# Shaping an antibody against a cyanobacterial FliG domain protein

Our target is a Nostocales protein containing a flagellar motor switch FliG C-terminal domain, possibly shown only in part: MVDSELLIGLSLDELGALAESALSPKNQKALDDLLIKNSANLLSNEETETLDTILAQVDQINIIKTRARYTLNIFQNKQQIA

Our starting binder is an antibody Fv: VH: EVQLQQSGPELVKPGASVKMSCKASGYTFTSWSMHWVKQKPGQGLEWIGYIYPEFDLTKYNEKFKGKATLTSDKSSSTAYMELSSLTSEDSAVYYCARRPDGFYWGQGTLVTVSA VL: DIVMTQSPATLSVTPGDRVSLSCRASQSISDSLHWYRQKSHESPRLLIKYASELESGIPSRFSGSGSGSDFTLSINSVEPEDVGVYYCQNSKRNPPTFGSGTKLEIK

Computed backbone of the complex, before any changes:
Amino acid sequence: MVDSELLIGLSLDELGALAESALSPKNQKALDDLLIKNSANLLSNEETETLDTILAQVDQINIIKTRARYTLNIFQNKQQIA
Amino acid sequence: EVQLQQSGPELVKPGASVKMSCKASGYTFTSWSMHWVKQKPGQGLEWIGYIYPEFDLTKYNEKFKGKATLTSDKSSSTAYMELSSLTSEDSAVYYCARRPDGFYWGQGTLVTVSA
Amino acid sequence: DIVMTQSPATLSVTPGDRVSLSCRASQSISDSLHWYRQKSHESPRLLIKYASELESGIPSRFSGSGSGSDFTLSINSVEPEDVGVYYCQNSKRNPPTFGSGTKLEIK
């Protein structure tokens, strides 16, 4: 049975890179601007949809980071325990 | 292990306010939105809103704007919900729940509003 | 808001029966649907994510199917411990709305 949380087929170097993933600078800028507007109650309906879209990307990046860290921990913990 | 530990039951009078807590452990608190859900006795689940601690971002179901206030304390990994101007319609169990993918729920906080 | 409609409201069965619970979304949510079971005096528990992915630790008698706007949770042989209320949840768009629930009872 394959553990579905593992990121199969990636080197330790690539897993490390994924564990440090972040939003693109463009999307981070957009997120920051939208957060300011949200705190001031100034978001339009279109801007609310854009914020939700960017937050969905944040969620996907956090899932990838979590799986990468989990995968690294599985491989490295076996070496440390042994 | 991920755990969401909610504060104990509250018995309160109409017109008062109550603030409940949800302490997270076993995951990075700031990485995920924390959601709150209301369930009146014998009834279904009603989404209240979320707080995304990394961004101090809150979103509310329109029905709960002005009723619920969501905050968090990153240093203690704790989310809070305050309910104001309580009425008998606010008597319910209130859950916190976190992502990813689906919801993973706390044990709930019972609020009883009684004159 | 996406309205989630569940049927039937109550389902009374005998242990060993095969049952199916229906959930319909008011607009397409692709496969962004989750199923939960809530036993008496407990918080909801995730059973199935993304319409058909069985959550770790959930018995294989549970399965999910569907996409778009029509979804089904199936239990191929009901056990007494399966008593509870089953909820579906939209996770495609905010707010992540829930269905009204299907209560599963043993006759």
């Amino acid at each position: 049975m394959v553990d579905s949380e593992l990121l199969i087929g990636l080197s330790l170097d690539e897993l490390g890179a994924l564990a440090e993933s972040a939003l693109s600078p463009k999307n981070q800028k957009a997120l920051d601007d939208l957060l300011i507007k949200n705190s001031a109650n100034l978001l339009s309906n279109e801007e609310t949809e854009t914020l939700d879209t960017i937050l969905a990307q944040v969620d996907q990046i956090n899932i990838i980071k979590t799986r990468a860290r989990y995968t690294l921990n599985i491989f490295q913990n076996k070496q440390q325990i042994a | 292990e991920v755990q969401l530990q909610q504060s104990g039951p509250e018995l309160v009078k109409p017109g008062a306010s109550v603030k409940m807590s949800c302490k997270a452990s076993g995951y990075t608190f700031t990485s995920w939105s924390m959601h709150w859900v209301k369930q009146k006795p014998g009834q279904g689940l009603e989404w209240i809103g979320y707080i995304y601690p990394e961004f101090d971002l809150t979103k509310y179901n329109e029905k709960f704007k002005g009723k619920a206030t969501l905050t968090s304390d990153k240093s203690s990994s704790t989310a809070y919900m305050e309910l104001s101007s309580l009425t008998s319609e606010d008597s319910a169990v209130y859950y916190c729940a976190r992502r990813p993918d689906g919801f993973y729920w706390g044990q709930g906080t019972l609020v009883t509003v009684s004159a | 808001d996406i309205v989630m409609t569940q049927s039937p409201a109550t389902l009374s069965v005998t242990p060993g029966d095969r049952v199916s619970l229906s959930c319909r979304a008011s607009q397409s949510i692709s496969d962004s649907l989750h199923w939960y079971r809530q036993k008496s005096h407990e918080s909801p528990r995730l059973l199935i994510k993304y319409a058909s992915e069985l959550e770790s630790g959930i018995p294989s008698r549970f399965s999910g199917s569907g996409s778009g706007s029509d979804f089904t949770l199936s239990i191929n042989s009901v056990e007494p411990e399966d008593v509870g209320v089953y909820y579906c949840q939209n996770s495609k768009r905010n707010p992540p709305t829930f269905g009204s629930g299907t209560k599963l009872e043993i006759k």

All structures and outcomes here are computational predictions, and nothing has been measured in the lab. Numbering runs sequentially along each chain, with H: marking heavy-chain residues, L: light-chain residues, and no prefix the target's.

The site is largely helical. Heavy CDR2 covers a greasy patch of Leu31, Leu35, Leu55 and Val58, while H:Trp32 lies against Asp59, Asn62 and Ile63. H:Arg99 pairs with Asp59, and L:Arg93 with Glu49. Each round mutates the best design so far, which we call the template.

## H:Val55 and L:Ser94

With valine in place of H:Phe55 and serine in place of L:Asn94, the modelled complex seems far more loosely bound. No reliable pose emerges. The phenylalanine spans the whole greasy patch, which valine may be too short to reach; the asparagine only grazes Asp52.

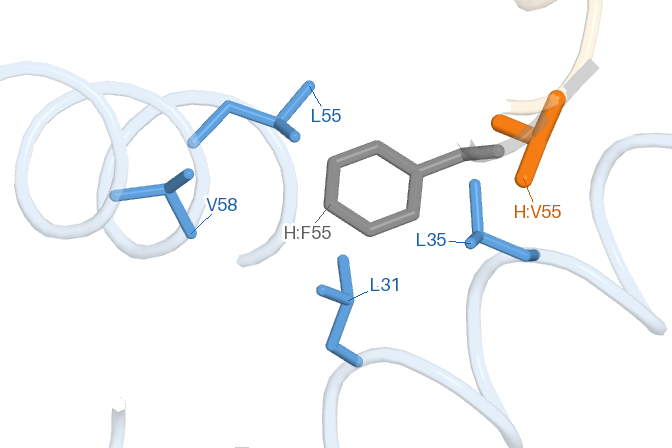
Valine in place of H:Phe55 near Leu31, Leu35, Leu55 and Val58, with the old side chain gray, the new orange and the target blue. Each close-up shows one of several predicted models, with close polar atoms joined by dashes; only those that persist from model to model count as bonds in the text.

## H:Arg55 and L:Glu94

If we put arginine in place of H:Phe55 and glutamate in place of L:Asn94, predicted binding is much weaker. Again the pose is uncertain. Either charge could be responsible: one faces leucines, the other the like-charged Asp52.

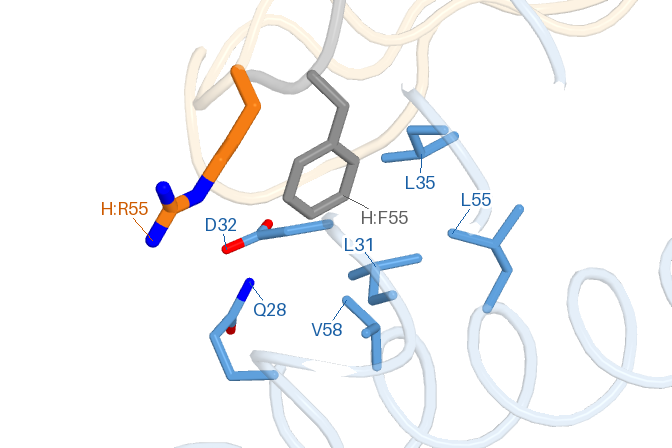
Arginine in place of H:Phe55, with Leu31, Asp32, Leu35 and Leu55.

## H:Val55, H:Ile58 and L:Lys93

The thing to know about valine in place of H:Phe55, isoleucine in place of H:Thr58 and lysine in place of L:Arg93 is that they greatly weaken the predicted interaction. We get no trustworthy pose. Valine is a repeat suspect, but the Glu49 salt bridge is also at stake.

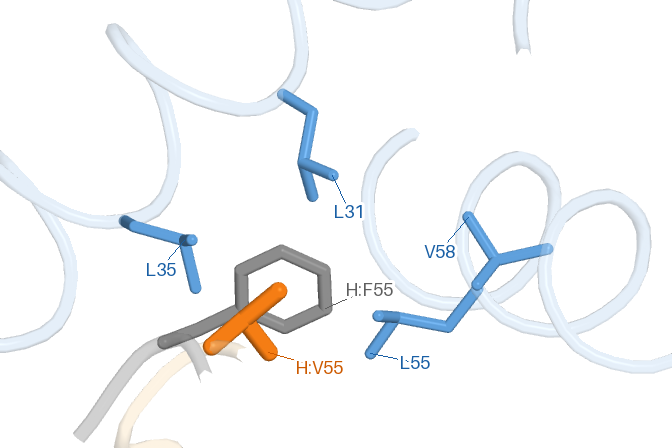
Valine in place of H:Phe55, beside Leu31, Leu35, Leu55 and Val58.

## H:Thr31 and H:Gly101

With threonine in place of H:Ser31 and glycine in place of H:Asp101, the modelled complex seems more tightly bound. Threonine keeps the backbone hydrogen bond to Asn62 and, a methyl larger, also nestles against it. Glycine removes a charge that brushed the hydrophobic Ile63. Either could help, and both enter the template.

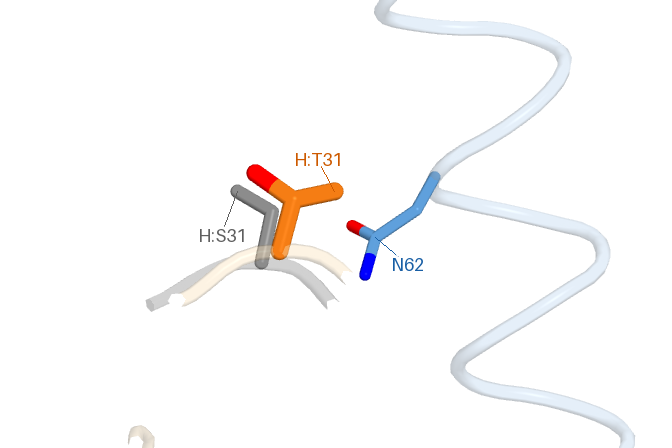
Threonine in place of H:Ser31, next to Asn62.

## H:His32 and H:Leu55

If we put histidine in place of H:Trp32 and leucine in place of H:Phe55, we expect far weaker binding. The binder finds no dependable pose. Shrinking two aromatic contacts at once may sacrifice too much buried surface.

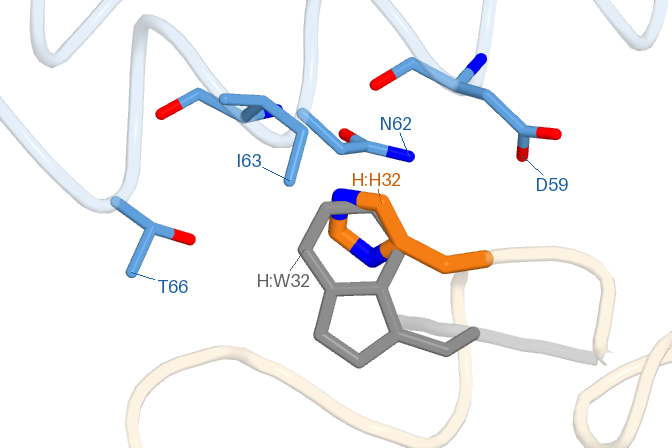
Histidine in place of H:Trp32, with Asp59, Asn62, Ile63 and Thr66.

## H:Tyr32, H:Trp57 and L:Tyr94

Tyrosine in place of H:Trp32, tryptophan in place of H:Leu57 and tyrosine in place of L:Asn94 sharply weaken the predicted interaction. Tryptophan might crowd Leu35 and Leu55, where leucine fits, but without a credible pose we cannot separate the three mutations.

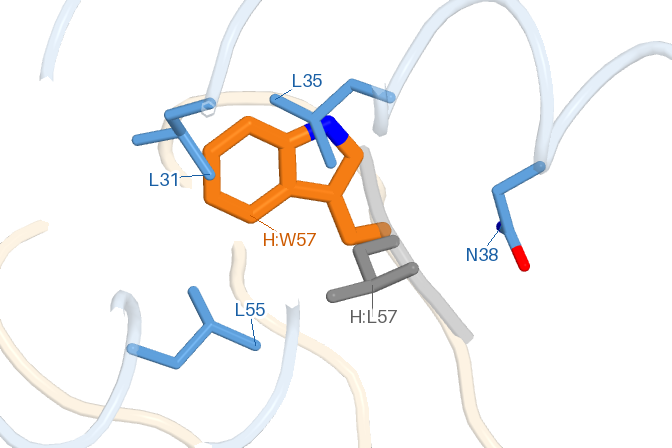
Tryptophan in place of H:Leu57, overlaid on the earlier pose near Leu35, Asn38 and Leu55.

## H:Lys57 and L:Lys50

With lysine in place of both H:Leu57 and L:Tyr50, the modelled complex seems much looser. H:Lys57 lies along Asn38, Leu51 and Leu55 but leaves Leu35, and L:Lys50 loses tyrosine's light touch on Gln60 and Ile63. A new salt bridge from L:Lys49 to Glu5 apparently cannot compensate.

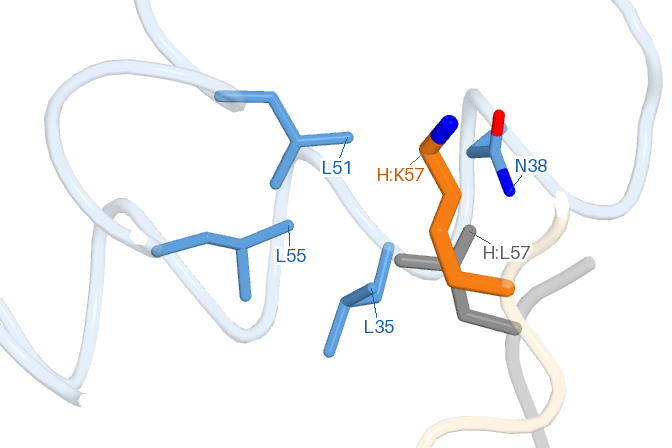
Lysine in place of H:Leu57, among Leu35, Asn38, Leu51 and Leu55.

## H:Pro57 and L:Gly94

If we put proline in place of H:Leu57 and glycine in place of L:Asn94, predicted binding falls steeply. The pose is unresolved. Proline probably lacks leucine's reach toward Leu35 and Leu55, and both mutations could disturb their loops.

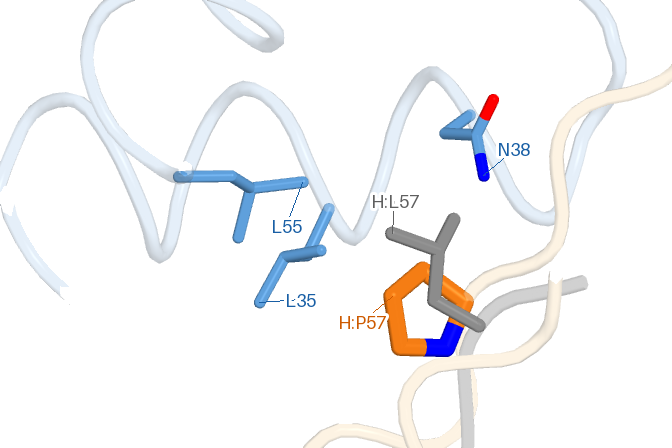
Proline in place of H:Leu57, near Leu35, Asn38 and Leu55.

## H:Leu55 and H:Arg100

The thing to know about leucine in place of H:Phe55 and arginine in place of H:Pro100 is that they strengthen the predicted interaction. Arginine keeps proline's contact with Ile63 and adds a salt bridge to Glu5. That plausibly outweighs the losses: leucine holds only Leu35, H:Thr31 stops packing against Asn62, and H:Trp32 leaves Asp59. So leucine can serve here, in different company. Both mutations carry forward.

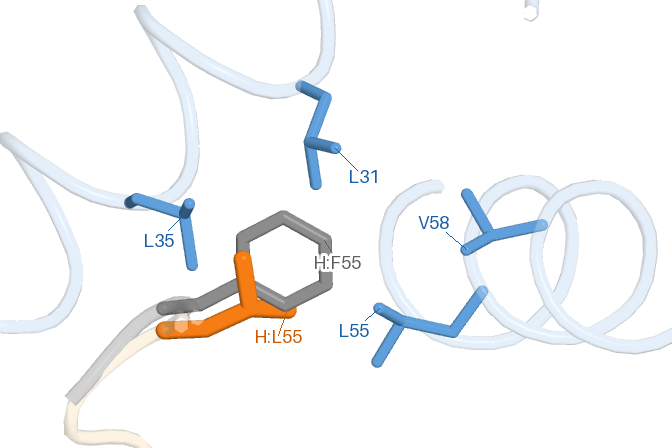
Leucine in place of H:Phe55, with Leu31, Leu35, Leu55 and Val58.

## H:Gln54 and L:Asn31

With glutamine in place of H:Glu54 and asparagine in place of L:Asp31, the modelled complex seems about as tightly bound. Neither position holds a lasting target contact before or after, so these charges look dispensable. The template stays.

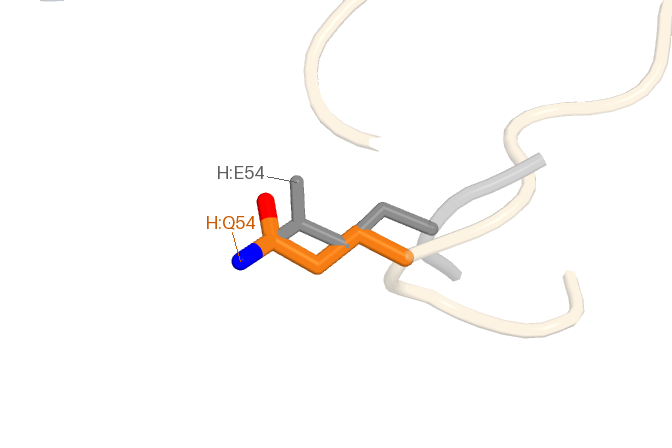
Glutamine in place of H:Glu54, with no target residue close enough to draw.

## H:Lys100 and L:Ser94

If we put lysine in place of H:Arg100 and serine in place of L:Asn94, we expect much weaker binding. Lysine preserves the Glu5 and Ile63 contacts. But the template's asparagine now hydrogen-bonds and packs with Asp52, which serine hardly reaches. Asp59 also trades its hydrogen bond with H:Tyr52 for a salt bridge with H:Arg99. These lost hydrogen bonds may explain the drop.

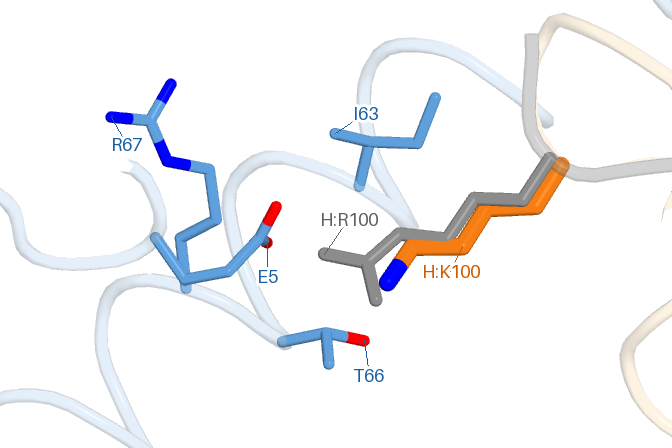
Lysine in place of H:Arg100, with Glu5, Ile63, Thr66 and Arg67.

## H:Trp52, H:Ile58 and L:Gly30

Tryptophan in place of H:Tyr52, isoleucine in place of H:Thr58 and glycine in place of L:Ser30 strengthen the predicted interaction. Tyrosine touches Leu55 and hydrogen-bonds to Asp59; the broader indole gives up that bond to cover Leu55, Val58 and Asp59. H:Thr31 also regains its packing on Asn62. Isoleucine only skims Asn38 and glycine makes no steady contact, so tryptophan is the likeliest contributor. All three join the template.

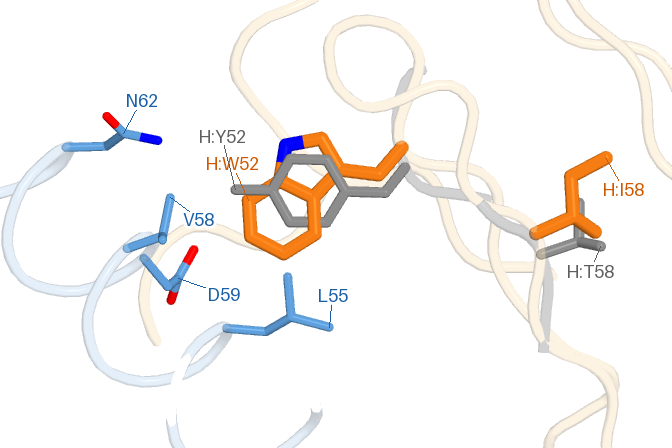
Tryptophan in place of H:Tyr52 and isoleucine in place of H:Thr58, with Leu55, Val58, Asp59 and Asn62.

## H:Tyr32 and H:Gln54

With tyrosine in place of H:Trp32 and glutamine in place of H:Glu54, the modelled complex seems more loosely bound. Tyrosine hydrogen-bonds to Thr66 and glutamine to Asn62, but tryptophan's packing against Asn62 and Ile63 disappears. Since glutamine was tolerated earlier, suspicion falls on the smaller ring.

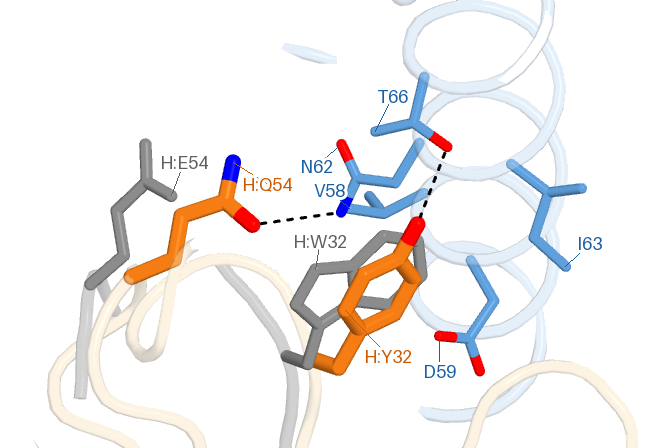
Tyrosine in place of H:Trp32 and glutamine in place of H:Glu54, near Asn62, Ile63 and Thr66.

## H:Pro57 and L:Phe50

If we put proline in place of H:Leu57 and phenylalanine in place of L:Tyr50, predicted binding is far weaker. Phenylalanine lacks the hydroxyl that now bonds to Gln60. Still, this is proline's second appearance without a convincing pose, making it the stronger suspect.

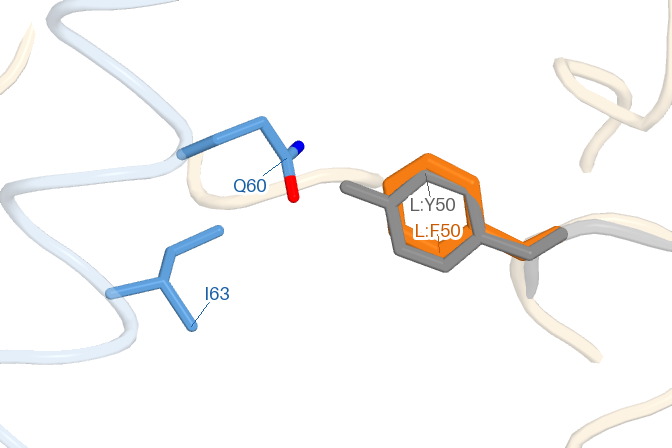
Phenylalanine in place of L:Tyr50, superposed on the earlier pose beside Gln60 and Ile63.

## H:Met50 and H:Asn57

The thing to know about methionine in place of H:Tyr50 and asparagine in place of H:Leu57 is that they weaken the predicted interaction. Methionine, like tyrosine, merely grazes Leu55. Asparagine keeps Leu35 and hydrogen-bonds to Asn38 but loses Leu55, probably a poor exchange.

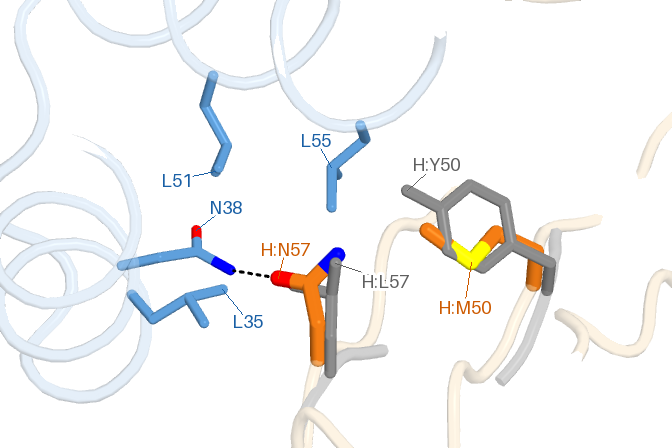
Asparagine in place of H:Leu57 and methionine in place of H:Tyr50, with Leu35, Asn38, Leu51 and Leu55.

## H:His57 and L:Asn50

With histidine in place of H:Leu57 and asparagine in place of L:Tyr50, the modelled complex seems roughly as tightly bound. Histidine holds both Leu35 and Leu55 and adds a hydrogen bond to Asn38, perhaps offsetting the light chain's lost bond to Gln60. We keep the template.

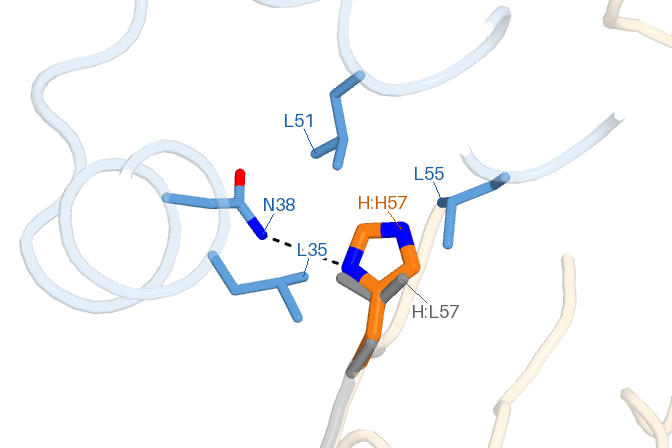
Histidine in place of H:Leu57, among Leu35, Asn38, Leu51 and Leu55.

## H:Tyr52, H:Lys100 and L:Lys93

If we put tyrosine in place of H:Trp52, and lysine in place of both H:Arg100 and L:Arg93, we expect weaker binding. Tyrosine swaps broad packing for hydrogen bonds to Asp59 and Asn62, and the salt bridges to Glu5 and Glu49 vanish. H:Thr31 loses its Asn62 packing, and L:Glu55 comes near the like-charged Glu5. Any of these could contribute.

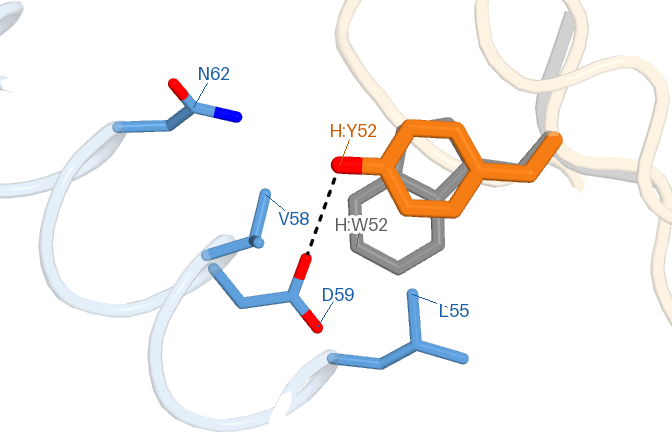
Tyrosine in place of H:Trp52, with Leu55, Val58, Asp59 and Asn62.

## H:Val59 and L:Gln56

Valine in place of H:Lys59 and glutamine in place of L:Ser56 greatly weaken the predicted interaction. The lysine lightly touches Asn38, Leu43, Thr48, Leu51 and Asp52, and the serine brushes Ser4. Neither replacement keeps a steady contact, and the pose shifts. Such faint contacts don't readily explain so large a loss.

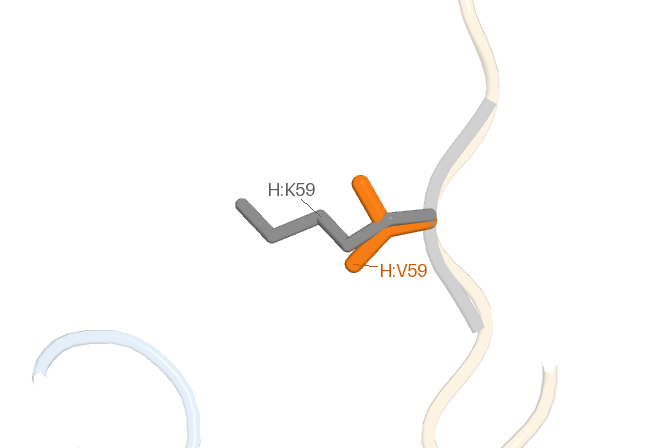
Valine in place of H:Lys59, with the old binder laid onto the new pose and no target residue near enough to draw.

## What this target wants

Our best design is the template that gained H:Trp52, predicted to bind far better than the start, with a confidently modelled interface: VH: EVQLQQSGPELVKPGASVKMSCKASGYTFTTWSMHWVKQKPGQGLEWIGYIWPELDLIKYNEKFKGKATLTSDKSSSTAYMELSSLTSEDSAVYYCARRRGGFYWGQGTLVTVSA VL: DIVMTQSPATLSVTPGDRVSLSCRASQSIGDSLHWYRQKSHESPRLLIKYASELESGIPSRFSGSGSGSDFTLSINSVEPEDVGVYYCQNSKRNPPTFGSGTKLEIK

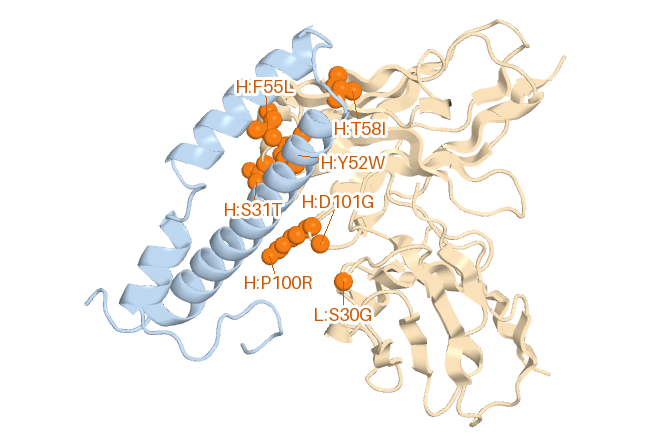
The final complex, target pale blue and binder pale orange, with side chains that differ from the start as orange spheres.

The predictions favor broad packing along the helical face: H:Trp52 over Leu55, Val58 and Asp59, H:Trp32 against Asn62 and Ile63, and H:Thr31 beside Asn62. They favor leucine or phenylalanine at H:55, and a side chain at H:57 that reaches both Leu35 and Leu55, as leucine and histidine do.

Around that core, they favor arginines at H:99, H:100 and L:93, pairing with Asp59, Glu5 and Glu49. L:Asn94 hydrogen-bonds to Asp52, and L:Tyr50, seemingly more replaceable, to Gln60.

They disfavor smaller rings at H:32, valine or arginine at H:55, proline or lysine at H:57, and possibly losing H:Lys59. Since mutations always came in groups, these single-position lessons remain inferences. The recurring one is that new hydrogen bonds here don't seem to repay lost packing.